Q: How can a binder cover a surface that mixes exposed methionines and tyrosines with hydroxyl groups and positive charges? That is the problem at this site on a TfoX N-terminal domain-containing protein from the Bacteroidota/Chlorobiota group.

The target is: MTSAQKAYIELYRSIIDHVEGIELKGKTMPYTSVNGRMFSQLNKDGEIGIRLSEVEMQKFFSKFPDSKPFKSYGATLKGYVLIPEEMLADPALIGEYLAMSYQHVLTLEPK

The starting 90-residue minibinder is: MTPEELRRQLLDLHEILPDDKAQAEAYIAHFIAYLLLDAEDDGFPSRTFYRVVLGFYTANGYSVRTVNKIYRRALRLFRELLREERREAQ

Here is the predicted structure of the unmutated complex.
Amino acid sequence: MTSAQKAYIELYRSIIDHVEGIELKGKTMPYTSVNGRMFSQLNKDGEIGIRLSEVEMQKFFSKFPDSKPFKSYGATLKGYVLIPEEMLADPALIGEYLAMSYQHVLTLEPK
Amino acid sequence: MTPEELRRQLLDLHEILPDDKAQAEAYIAHFIAYLLLDAEDDGFPSRTFYRVVLGFYTANGYSVRTVNKIYRRALRLFRELLREERREAQ
């Protein structure tokens, strides 16, 4: 694990710590899931993707024009927004979106 | 790492696969490559790793031939990732 990857994971872990009841999973490929439904992921480039409902995703793109659909490991992940670099200085704000995402996936049928 | 933990991670990540076959296969290959790094760190046996991966994807609609193709790609990526990791450690 490179020093850059260690730093990315530390930031991602700090964001997760803002939200009660969610757990960091994976080691080299970190993510969060509940009931078999993934809702956030840290990719190989240190980017964070968060799964939102269609409505909230469109609102997110309107509010953060530097965001775009999240890409990870050669694929665009449907329903995932890229957390833009401007938000990385504010882990509490990212945590609010992560909590929103967690509540969204709880409405989905368990896998 | 245990076989049960590996299966659980495969299941979690399988949920997000794109509909496009080529993108899904590329994603699976990258995912397996990173899990191989974790297995290497844990001393998890490579033969057991392969059997769990093969069992999981054949149960999820992949032929043995397709899994082996993806696995060869994953092994190439894994070796590249190990080489990069060791170069930075110097």

A: It has to bury nonpolar atoms while giving polar groups partners to replace the water they lose. This binder approaches mainly with helices 1 and 2. All structures and effects on binding here are a model's presumably sensible estimates, not measurements.

Q: With the start as the current lead, what do E15L and E88Q do?

A: Predicted binding is weaker. E15, on binder helix 1, forms salt bridges with target R37 and R51, which leucine cannot do. E88, on helix 4, rests against target T2. Losing the bridges is the likelier cause, but the mutant has no reliable modelled position.

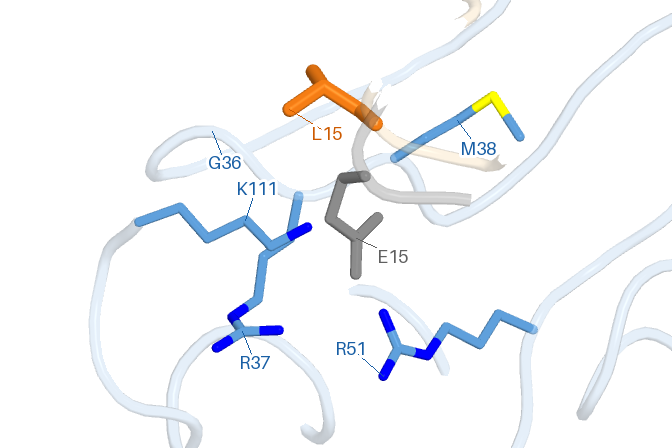
E15L, with the old side chain gray, the new one orange, and target residues including R37 and R51 blue. Here and below, any dashes link polar atoms that lie close in one sampled model; the text counts only contacts that most of the models share.

Q: What about D12L with I16E, both on helix 1?

A: That scores far below the lead. D12 hydrogen-bonds to target Y31 and S33, while I16 lies against target M38, L77 and Y80. The mutations put hydrocarbon at a polar spot and charge at a largely nonpolar one. Either could hurt, and the resulting complex is uncertain.

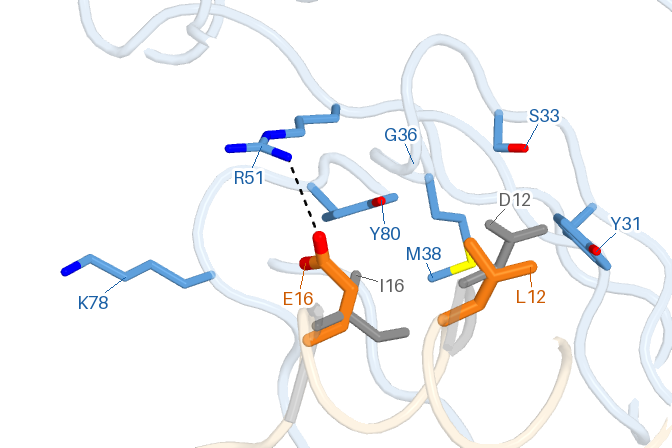
D12L and I16E near target Y31, S33, M38 and Y80.

Q: And E15Q with F31G?

A: Predicted affinity is much lower, with no dependable binding geometry. Glutamine keeps E15's size but drops its charge. Glycine removes the helix 2 ring that covers target M29 and may loosen the helix. Their shares cannot be separated.

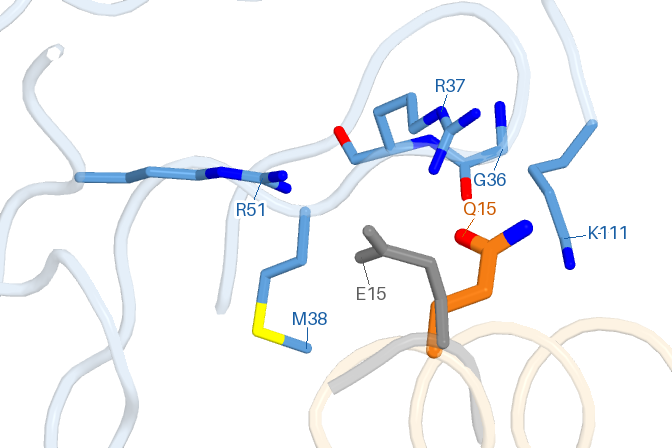
E15Q overlaid on the lead's pose, near target R37 and R51.

Q: What does D12G do alone?

A: Its predicted effect is negative. Glycine has no side chain to accept hydrogen bonds from target Y31 and S33, and the binder's placement becomes doubtful. This suggests the aspartate anchors helix 1.

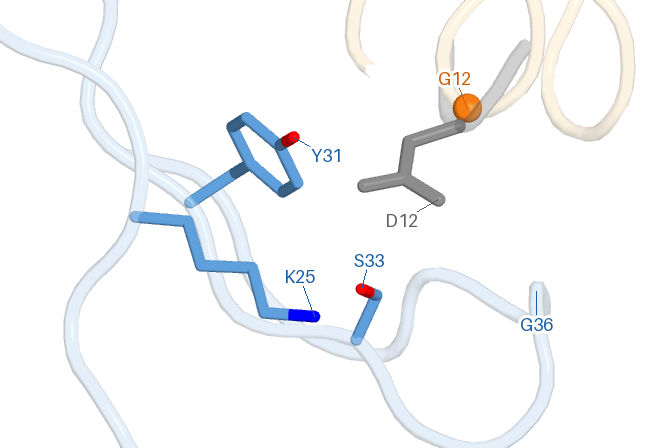
D12G overlaid on the lead's pose, near target Y31 and S33.

Q: How about D12N with L37A?

A: The mutant scores below the lead and cannot be placed reliably. L37, on helix 2, only grazes target T28, so suspicion falls on D12N. A neutral amide may accept the target's hydroxyl hydrogen bonds less well than a carboxylate.

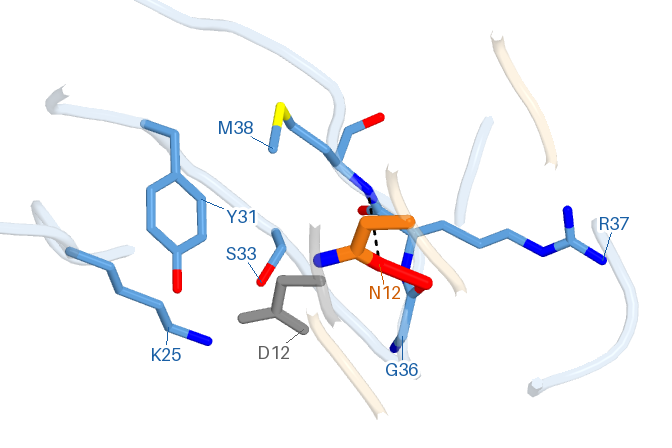
D12N beside target Y31, S33 and M38.

Q: What happens with E15K and I16L?

A: Predicted binding is far weaker. Lysine would bring positive charge to target R37 and R51, probably turning attraction into repulsion. Leucine also reshapes the side chain facing target M38, and there is no trustworthy structure to apportion the loss.

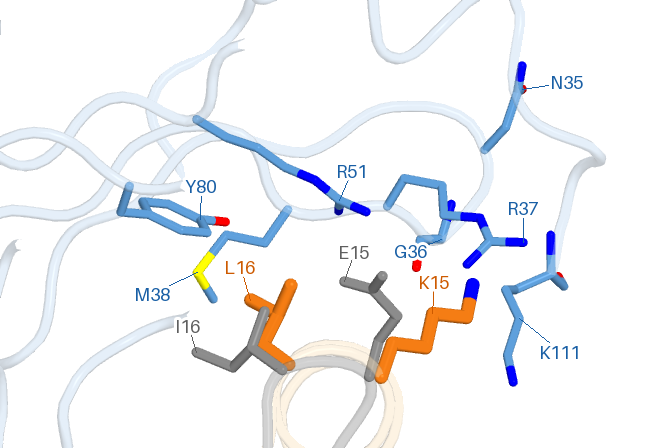
E15K and I16L overlaid on the lead's pose, near target R37, M38 and R51.

Q: And Q9I with D12S?

A: Predicted affinity is lower. On helix 1, I9 leans on target Y31, which Q9 only brushes. S12 touches target M38 but lacks aspartate's hydrogen bonds to Y31 and S33, and binder E15 loses its bond to the M38 backbone. The added packing apparently cannot compensate.

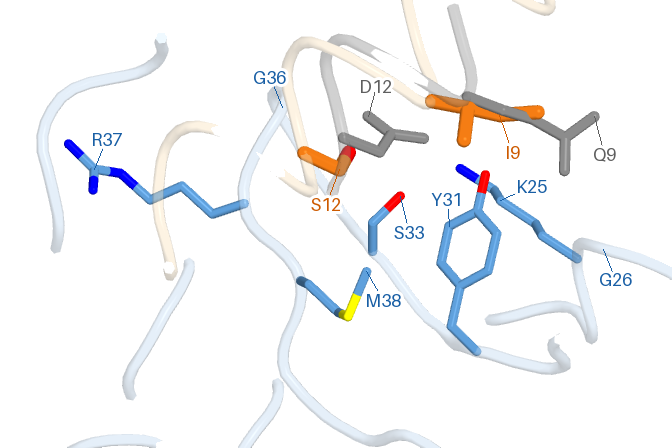
Q9I and D12S near target Y31, S33 and M38.

Q: What about I16E with D38E?

A: The pair scores below the lead. E16 forms a salt bridge with target R51, but binder E15 loses its own, suggesting competition. Position 16 also stops covering target M38 and L77. On helix 2, E38 gives up D38's hydrogen bonds to target T28.

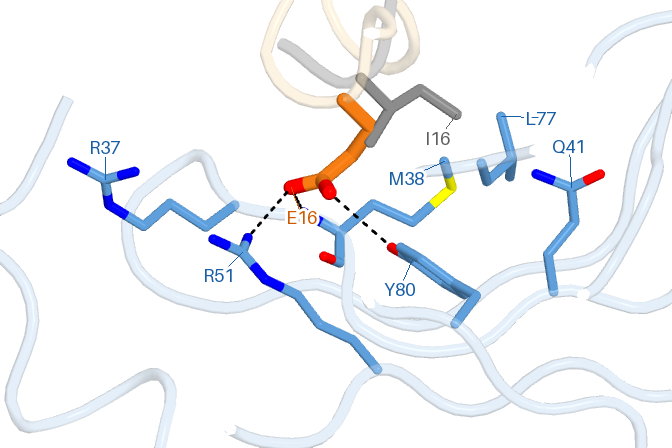
I16E among target M38, R51, L77 and Y80.

Q: And D38E by itself?

A: Predicted binding is about unchanged. The longer acid still lies against target K27 and loses the bonds to T28, while binder Y34 gains a backbone hydrogen bond to that threonine. This points to I16E as the previous mutant's problem.

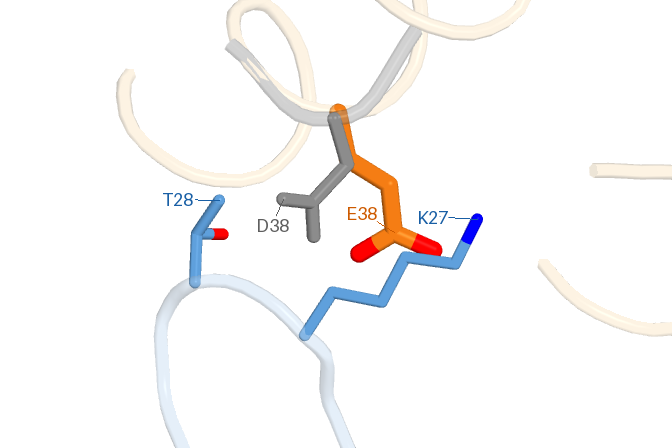
D38E beside target K27 and T28.

Q: What does Y34T do, on helix 2?

A: It scores above the start and becomes the current lead. Threonine keeps tyrosine's contact with target T28 and M29, leaves Y73, and adds a backbone hydrogen bond to T28. A smaller side chain may let the helix settle better. Elsewhere, binder D12 gains packing against target S33, while E15 loses its bond to the target's M38 backbone.

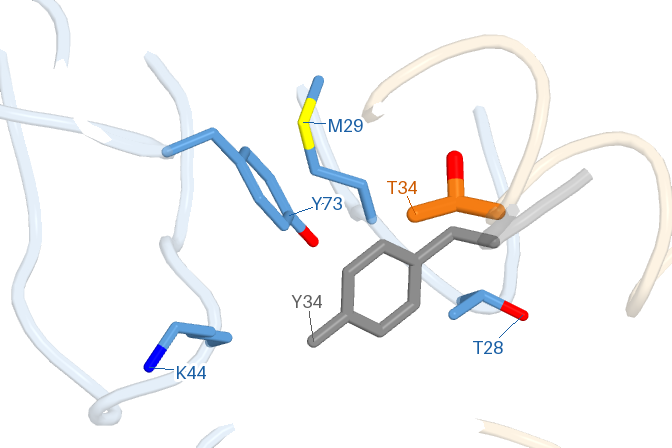
Y34T near target T28, M29 and Y73.

Q: With T34 carried forward, what about E15K and D38Q?

A: The predicted effect is strongly negative, leaving the binder's position unclear. Lysine again replaces an acid that pairs with target R37 and R51. D38Q may disturb the bonds to target T28, but D38E loses those harmlessly, so charge reversal is the main suspect.

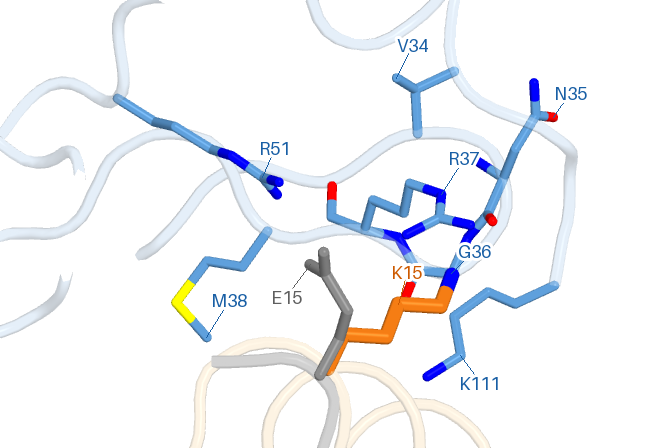
E15K overlaid on the lead's pose, near target R37, R51 and K111.

Q: How do Y27F and E85R fare?

A: They score about level with the lead and are not kept. On helix 2, F27 loses the hydroxyl bond to target Q41 but still sits against S72, Y73, A75 and L77. On helix 4, R85 hardly reaches target M1, whose backbone E85 hydrogen-bonds. Neither bond seems essential.

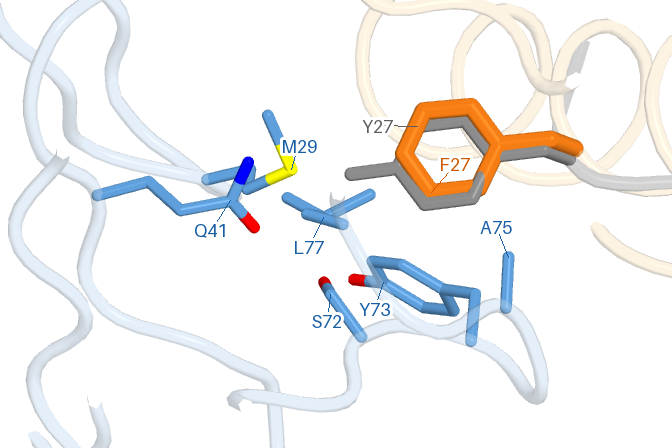
Y27F among target Q41, S72, Y73, A75 and L77.

Q: And I16M?

A: Predicted affinity is much the same, so the lead stays. Methionine keeps isoleucine's contact with target M38 and L77, though not Y80. One nonpolar side chain apparently substitutes for the other.

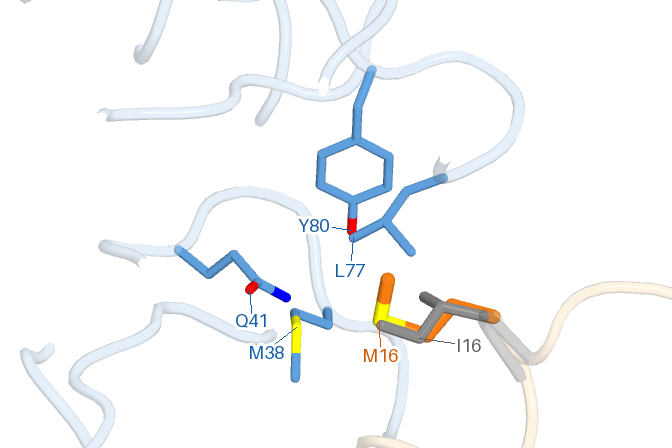
I16M near target M38, L77 and Y80.

Q: What about I16S with Y27F?

A: Predicted binding is stronger, and both mutations enter the current lead. Serine leaves target M38 and L77 but hydrogen-bonds to Y80, while F27 loses the bond to target Q41 and adds contact with M29. Binder L13 now meets target M38, D12 pairs backbone to backbone with it, and binder D19 bridges to target K78, although T34's backbone bond goes. Since Y27F brings no gain alongside E85R, the small serine may be letting helix 1 reseat, but no mutant isolates it.

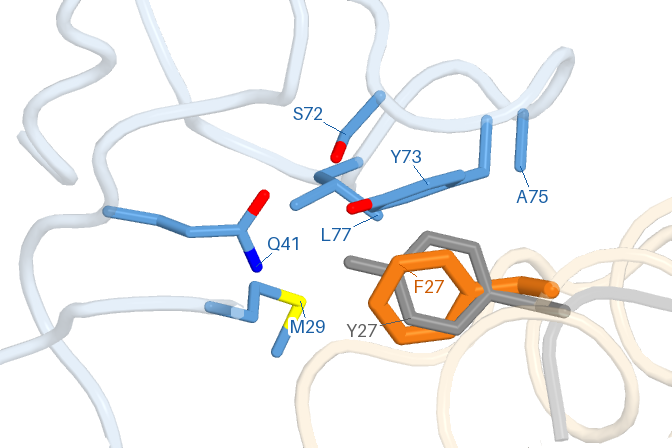
Y27F beside target M29, Q41, Y73 and L77.

Q: What does E15D do on that background?

A: The predicted effect is positive, making this the current lead. Aspartate retains the salt bridges to target R37 and R51 and adds one to K111. The shorter acid probably holds its charge in a better place within this basic cluster.

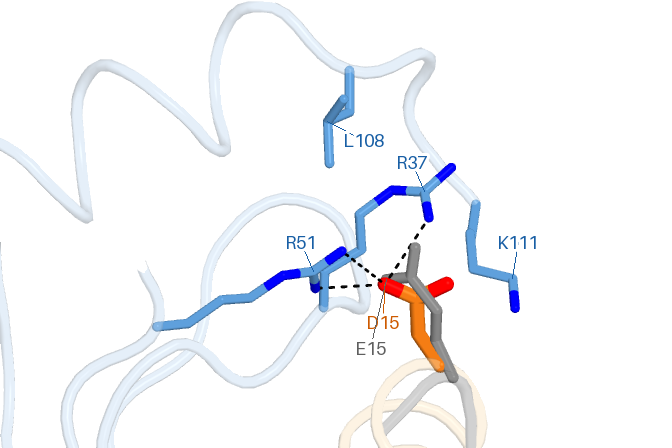
E15D among target R37, R51 and K111.

Q: And D42K, on helix 2?

A: The predicted effect is neutral, and D42 stays. Lysine loses the salt bridge to target K27 and finds no lasting partner. Neighbouring binder D41 takes over the bridge, which may explain the tolerance.

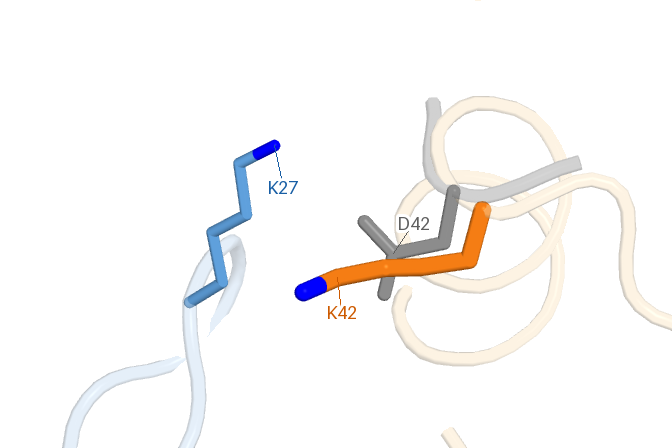
D42K near target K27.

Q: What happens with L13H and F27Y?

A: Predicted affinity is higher, and both are kept. On helix 1, histidine extends leucine's contact with target M38 to M29 and Y31; a flat ring plausibly suits methionine sulfur and an aromatic neighbour. Y27 regains its hydrogen bond to target Q41 while leaving M29 and Y73. Either mutation, or both, could account for the gain.

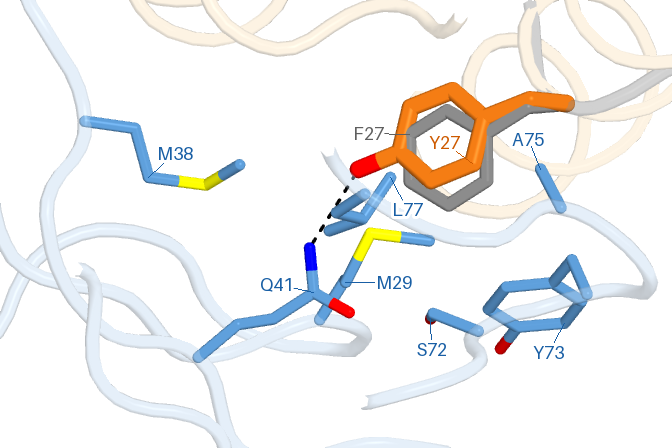
F27Y near target M29, Q41, S72, A75 and L77.

Q: Which design ranks highest overall?

A: That mutant, which scores far above the start and has a confidently modelled interface. It carries L13H, E15D, I16S and Y34T.

Its sequence is: MTPEELRRQLLDHHDSLPDDKAQAEAYIAHFIATLLLDAEDDGFPSRTFYRVVLGFYTANGYSVRTVNKIYRRALRLFRELLREERREAQ

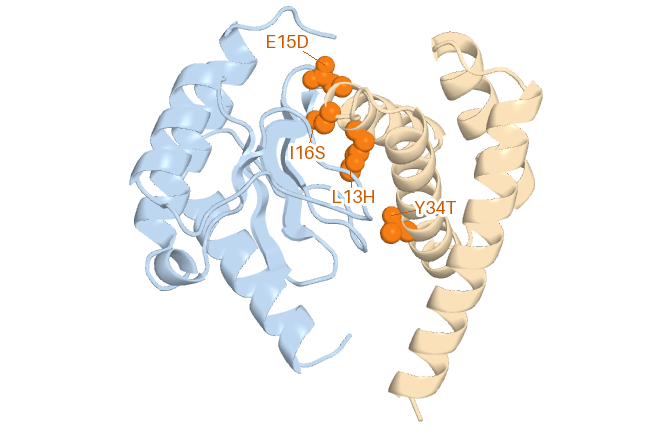
The whole final complex, with the target pale blue, the binder pale orange, and side chains that differ from the start as orange spheres.

Q: So what does this target want from a binder?

A: The predictions favor acidic anchors on binder helix 1: aspartate at 12 for target Y31 and S33, and an acid at 15, preferably aspartate, for target R37, R51 and K111. Nearby they favor histidine at 13 against target M29, Y31 and M38, and serine at 16 for target Y80, though each appears only with another mutation.

On helix 2, they favor an aromatic ring at 27 against the target loop around A75, and threonine over tyrosine at 34. Binder F31 is probably worth keeping against target M29. Binder positions 38, 42 and 85 look more forgiving.

The changes to avoid, by these predictions, are removing the acid at 12 or 15, placing a competing acid at 16, and especially putting a positive charge at 15.